Minibinder designs against Marinobacter methylaspartate mutase

The starting design was a 64-residue minibinder that laid its second and third helices against a helix of the target, methylaspartate mutase from Marinobacter (possibly a single domain of it). All structures and binding outcomes here were computed, and none was measured.

Target sequence: MKKTCSKTVILGVAESDAHVVANKLIEARLEASGYEVVNLGACTPLSEFGQAYENHPESVAILIGTLNGHALQDLSDLLWMKQKFAVNCPVIVGGKLGLSPGKAQRVGQTLLNRGVDALINDIEDVLSYIQQGQYGLAKTG

Starting binder: SSEEYVKRRIKELEEEAKREGRDWSKVQDEVNEFFALIIADGNPETAKEDIDALIKYVRFLLAQ

Modelled complex:
């Protein structure tokens, strides 16, 4: 009926991770900001993120949470997933990457090398990141 | 316990909202729902982070 320009975000928790609280809080905050959220829930394999993007190619971000310390395993095929499903939006990962700062830093760098576009733990910073990307695409001076 | 910690943090937030003249009834159902999720998760290592995130979200809702 009336056209509404909505922004779609794909959201889920990495395949080996069953933590749902942060997932639901992030969904609620995104919806409060006017985003349409495709929430895949906990224990989501990369292929499901890819299929969700295929079904929602207008998506402006894919958000993947990981709290259980298994991010490298769960996200090992990210470059393949992005290629197979022609993912054009940023993939943002947040959560707990390791028990120590040193391990968390090494895991984070490996994830960035494997196709993660940003590591962001605070949903307010995620919102800013998404909005800045869209603002930059509109090319303002 | 994690449950007692989470309950205390929520009670403190409710008292803060009352002092600021905010309408707690607008968020009660969401607070109850997320409290139940945090307790069902049962993971003390993430409970602190989960309640911190819930508090931020509830403050956002109350400021609307």
């Amino acid at each position: 009926m009336k056209k509404t320009c909505s922004k779609t975000v794909i959201l889920g928790v990495a395949e080996s991770d069953a933590h749902v609280v942060a997932n639901k809080l992030i969904e609620a905050r995104l919806e409060a900001s006017g985003y349409e959220v495709v929430n895949l829930g906990a224990c989501t394999p990369l292929s499901e993120f890819g299929q969700a993007y295929e079904n929602h190619p207008e998506s402006v971000a894919i958000l993947i949470g990981t709290l259980n310390g298994h991010a490298l395993q769960d996200l090992s095929d990210l470059l393949w997933m992005k290629q197979k499903f022609a993912v054009n939006c940023p993939v943002i990962v947040g959560g707990k990457l390791g028990l120590s700062p040193g391990k968390a830093q090494r895991v984070g760098q490996t994830l960035l090398n494997r196709g993660v576009d940003a590591l962001i733990n605070d949903i307010e910073d995620v919102l800013s990141y998404i909005q800045q990307g869209q603002y930059g695409l509109a090319k303002t001076g | 316990s994690s449950e007692e910690y989470v309950k205390r943090r929520i009670k403190e937030l409710e008292e803060e909202a009352k002092r600021e003249g905010r309408d707690w009834s607008k968020v009660q159902d969401e607070v109850n729902e997320f409290f139940a999720l945090i307790i069902a998760d049962g993971n003390p290592e993430t409970a602190k982070e989960d309640i911190d995130a819930l508090i931020k979200y509830v403050r956002f809702l109350l400021a609307q």

On binder helix 2, Phe34 rested on target Lys24 and Leu25, Leu37 on Lys24, and Ile38 on Val21. On helix 3, Asp50 met target Val21, Leu54 met Leu25, Tyr57 spanned Leu25, Ala28 and Arg29, and Phe60 covered Arg29 and Ala32. Binder loop residues Asn43 and Thr46 reached target His19, while Glu49 and Lys56 formed salt bridges with target Lys96 and Asp122, respectively. Each new design was built from, and compared with, the best so far, called the incumbent.

Ala53Met, on helix 3, made the modelled interaction much stronger. Alanine had only grazed target Leu25, whereas methionine reached Ala22, Leu25 and Ile26. Its long, flexible side chain probably filled a hydrophobic space that a methyl group left empty. This design became the incumbent.

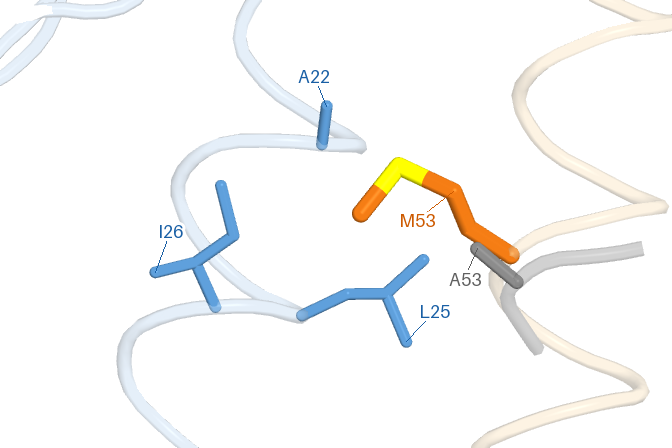
Ala53Met beside target Ala22, Leu25 and Ile26, with the old side chain gray, the new one orange and target residues blue. Only one of the repeated predictions is pictured each time, with dashes for its possible hydrogen bonds; the description keeps to bonds found in a majority of the models.

Glu45Ala left predicted affinity essentially unchanged. Neither side chain at this loop position made steady contact with the target, so the charge apparently mattered little. The incumbent stayed.

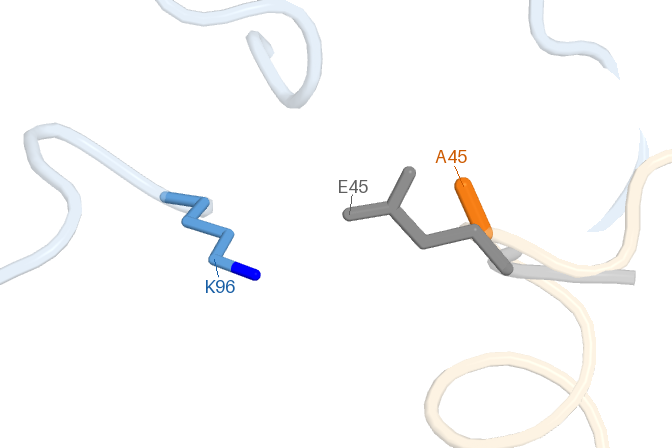
Glu45Ala with target Lys96.

With Leu54Met, predicted affinity decreased sharply. The new helix 3 residue still touched target Leu25, but neighbouring Met53 lost target Ile26. Leucine's branched shape may have supported the local packing better than an unbranched chain. Leu54 was retained.

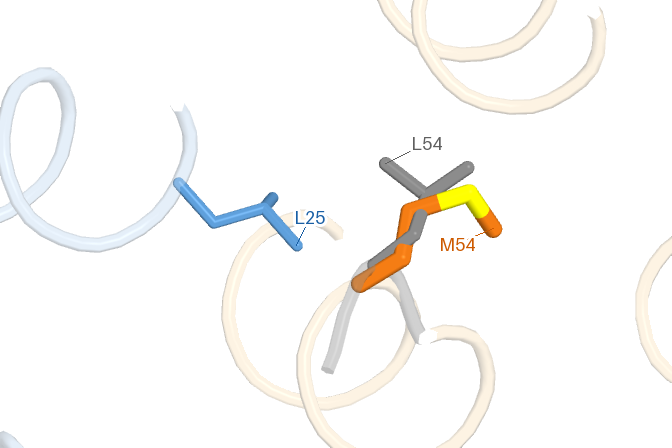
Leu54Met with target Leu25.

Glu20Leu and Asp41Glu together were predicted to boost binding. Binder position 20, on helix 1, had no steady target contact before or after. On helix 2, Glu41 kept the aspartate's contact with target Val21 and added a hydrogen bond to the backbone of Val20, plausibly through its longer reach. Neither replacement was tested alone, so the credit could not be assigned. Both passed into the new incumbent.

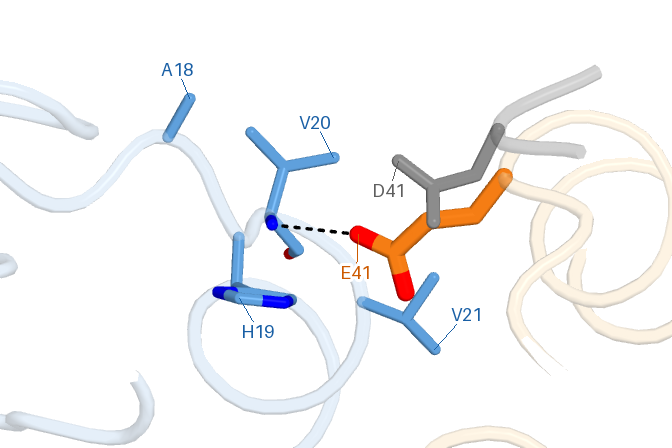
Asp41Glu with target Ala18, His19, Val20 and Val21.

The Leu54Val design underperformed badly in silico. Valine still met target Leu25, while binder Glu41 lost its packing against Val21. Valine is shorter than leucine and less comfortable in a helix. Taken with the methionine result, this suggested that the position needed a particular shape as well as hydrophobicity. The replacement was dropped.

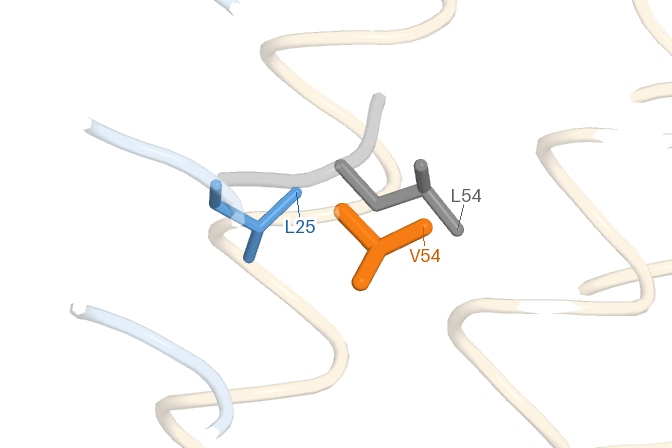
Leu54Val with target Leu25.

Phe60Ile, near the end of helix 3, was predicted to diminish binding greatly. Isoleucine preserved the contact with target Arg29 and even reached Glu124. A likely cost was the aromatic ring, whose flat face can lie against an arginine side chain. Phe60 stayed.

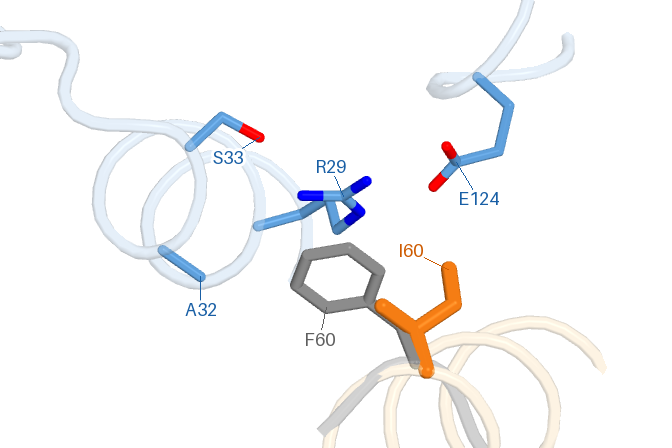
Phe60Ile with target Arg29, Ala32, Ser33 and Glu124.

Combining Glu49Tyr with Lys56Phe made the modelled interaction far weaker. Both helix 3 salt bridges gave way to packing, with Tyr49 against target Ala22, Leu67, Gly95 and Asn121, and Phe56 against Asp122 and Ile123. Elsewhere, binder Glu45 took over the pairing with Lys96, Thr46 reached Leu67 and Asp50 hydrogen-bonded to the backbone of Ala22, while Met53 lost Ala22. The broader contact apparently did not make up for the original charge pairs, though either replacement could have been responsible. Neither was kept.

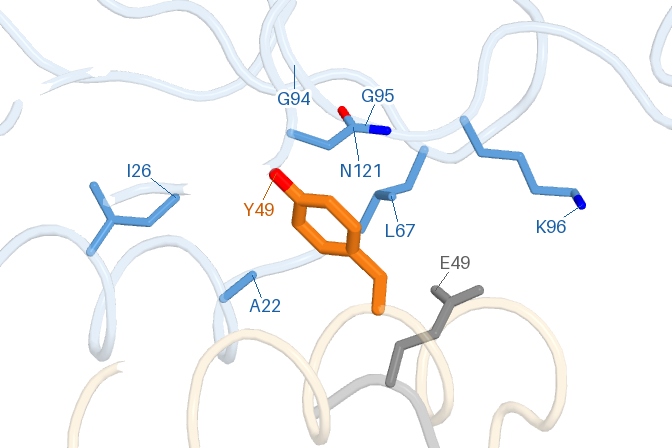
Glu49Tyr with target Ala22, Ile26, Leu67, Gly94, Gly95, Lys96 and Asn121.

A design with Phe34Leu and Met53Ile was predicted to bind much more weakly. It could not be placed on the target with confidence, so its contacts were unknown. In the incumbent, Phe34 covered target Lys24 and Leu25, and Met53 covered Ala22, Leu25 and Ile26. Shortening both may have loosened the fit around Leu25. The incumbent held.

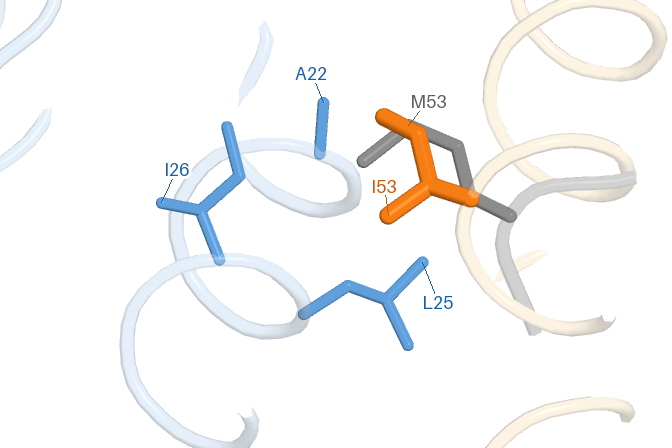
Met53Ile with target Ala22, Leu25 and Ile26.

Predicted affinity fell steeply with Tyr57Trp and Phe60Gln. No reliable pose emerged. Tyr57 had lain across target Leu25, Ala28 and Arg29, with Phe60 also on Arg29. Tryptophan may have been too bulky, or glutamine a poor substitute for a ring, and the pair was discarded.

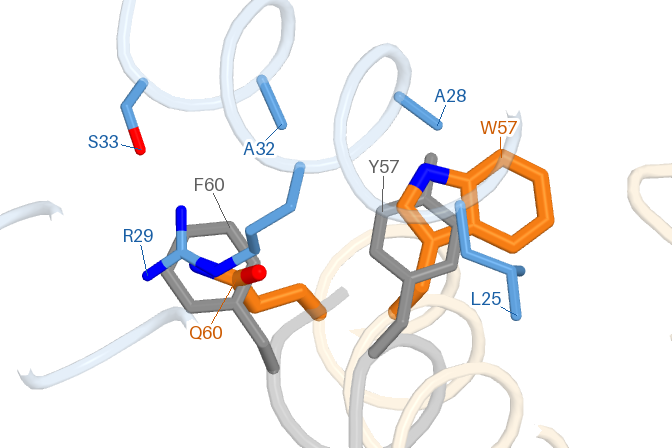
Tyr57Trp and Phe60Gln with target Leu25, Ala28, Arg29, Ala32 and Ser33.

Phe34Ile with Phe60Gln underperformed by a wide margin in silico. The binding arrangement was again uncertain. The design lacked the ring on target Lys24 and Leu25 as well as the ring on Arg29, which probably cost support from both binder helices. Both phenylalanines remained in the incumbent.

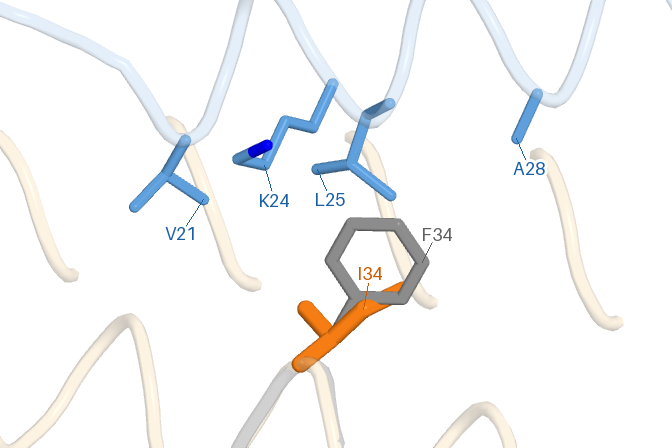
Phe34Ile, overlaid on the earlier design's pose, with target Val21, Lys24, Leu25 and Ala28.

Thr46Asp and Tyr57Leu together left the modelled interaction about as strong as before. Where threonine had simply rested on target His19, Asp46 hydrogen-bonded to it and formed a salt bridge with Lys96. Leu57 kept Ala28 and Arg29 but let go of Leu25. Binder Phe34 gained Ala28, Leu37 gained Val21 and Asp50 gained Leu25, while Glu41 lost its backbone hydrogen bond. Gains and losses may have cancelled, but position 57 could evidently do without a ring in this setting. The incumbent was unchanged.

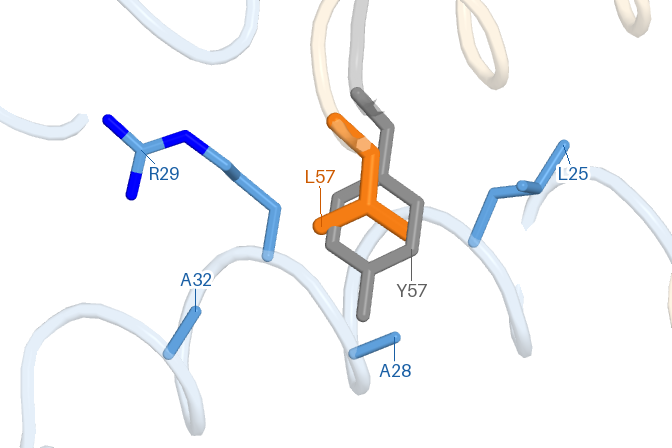
Tyr57Leu with target Leu25, Ala28, Arg29 and Ala32.

The design carrying Glu49Asp and Tyr57Phe was predicted to bind more tightly. Asp49 held the salt bridge to target Lys96 with a shorter side chain, and Phe57, lacking the tyrosine hydroxyl, sat on Ala28 and Arg29 without touching Leu25. Binder Phe34 gained Ala28 and Leu37 gained Val21. Glu41 traded its hydrogen bond and Val21 contact for packing on Val20, and Met53 lost Ile26, so those contacts were not essential. The binder may have settled into a better fit, but the contacts did not show which replacement helped. Both were carried into the new incumbent.

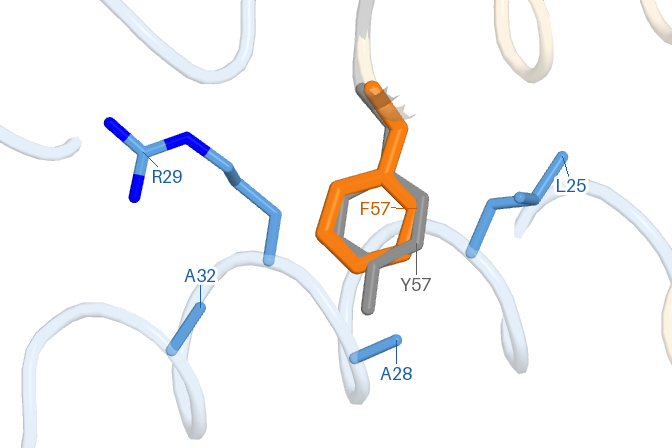
Tyr57Phe with target Leu25, Ala28, Arg29 and Ala32.

Phe34Leu paired with Leu54Phe decreased predicted affinity greatly. The prediction gave no trustworthy placement. Both original residues had touched target Leu25, with Phe34 also on Lys24 and Ala28. Exchanging them preserved the binder's composition, which suggested that the location of the ring mattered. The exchange was not adopted.

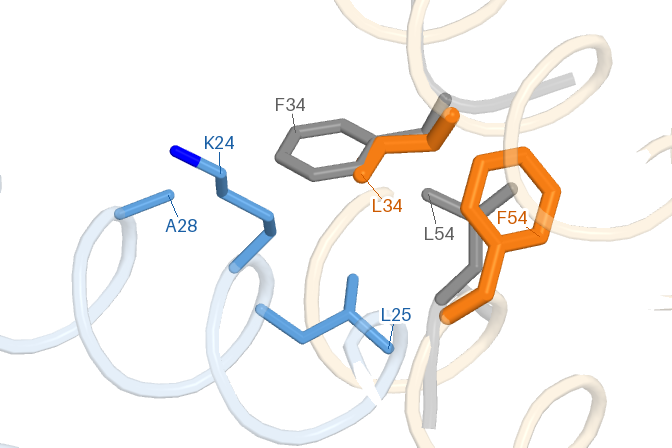
Phe34Leu and Leu54Phe with target Lys24, Leu25 and Ala28.

Under Phe34His and Phe57Arg, the modelled interaction got much weaker. There was no dependable pose to inspect. Both phenylalanines had bordered target Ala28, and polar replacements probably suited that nonpolar surface poorly. Arg57 might also have been repelled by target Arg29. The incumbent stood.

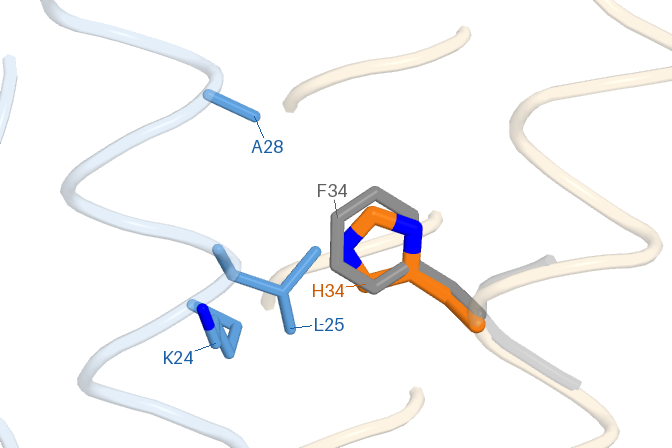
Phe34His, overlaid on the earlier design's pose, with target Lys24, Leu25 and Ala28.

Phe60Leu was predicted to diminish binding severely. Leucine touched target Arg29 just as phenylalanine had, so a change of partner could not explain the loss. Together with the isoleucine result, it pointed to a need for the ring's size or flat face. Phe60 was kept.

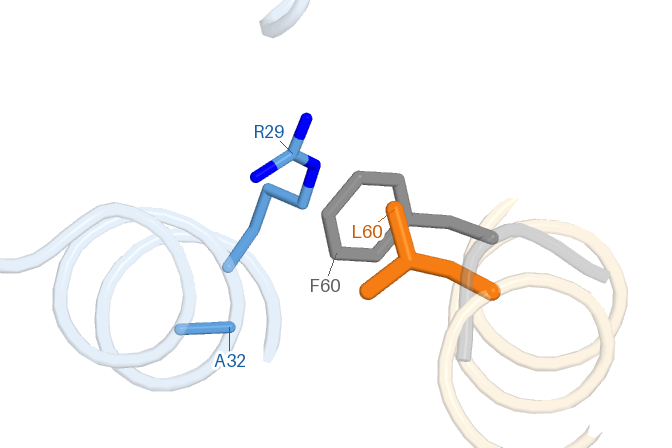
Phe60Leu with target Arg29 and Ala32.

Gly42Met and Phe57Gln yielded a design predicted to bind far more weakly. Its position on the target was unresolved. Gly42, in the loop after helix 2, had only brushed target Val21, and methionine may have crowded or strained that turn. Glutamine also replaced the hydrophobic cover on target Ala28 and Arg29, so either change could have been at fault. Neither was retained.

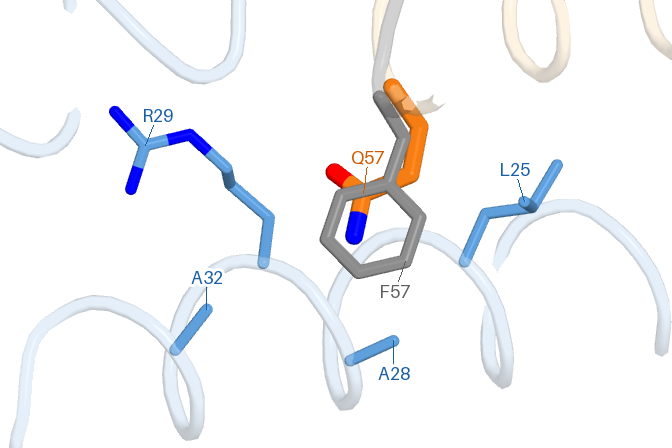
Phe57Gln with target Leu25, Ala28, Arg29 and Ala32.

The best design overall carried Glu20Leu, Asp41Glu, Glu49Asp, Ala53Met and Tyr57Phe. It had a confidently modelled interface and greatly outperformed the starting design in silico.

Final binder: SSEEYVKRRIKELEEEAKRLGRDWSKVQDEVNEFFALIIAEGNPETAKDDIDMLIKFVRFLLAQ

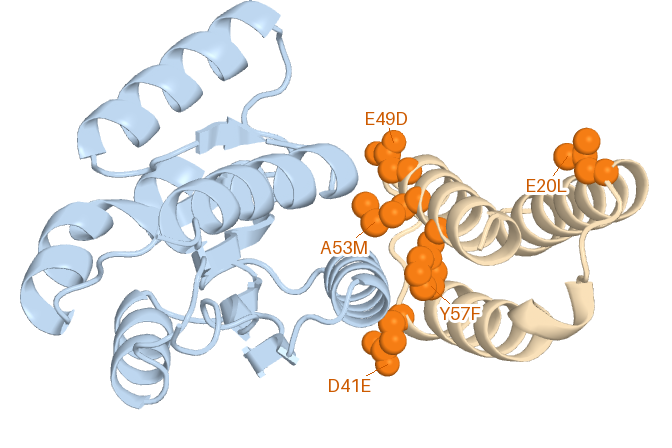
The final complex, with the target pale blue, the binder pale orange and side chains that differ from the start as orange spheres.

The predictions favored close hydrophobic cover of the target helix from Val20 to Arg29. Around target Leu25, that meant a long methionine at binder position 53, leucine at 54 and phenylalanine at 34, although Phe34 was only ever replaced alongside another residue. Binder Leu37 and Ile38, never varied, covered target Val21. By target Arg29, the predictions favored an aromatic ring at binder position 60 and a hydrophobic residue at 57, where phenylalanine featured in the best design and leucine was tolerated in combination. At the edge, they favored an acidic residue at 49 facing target Lys96 and lysine at 56 facing Asp122.

The changes to avoid, by the same predictions, were methionine or valine at binder position 54 and aliphatic side chains at 60. Combinations that removed Phe34, put tryptophan, arginine or glutamine at 57, or traded both salt bridges for aromatic packing were also disfavored.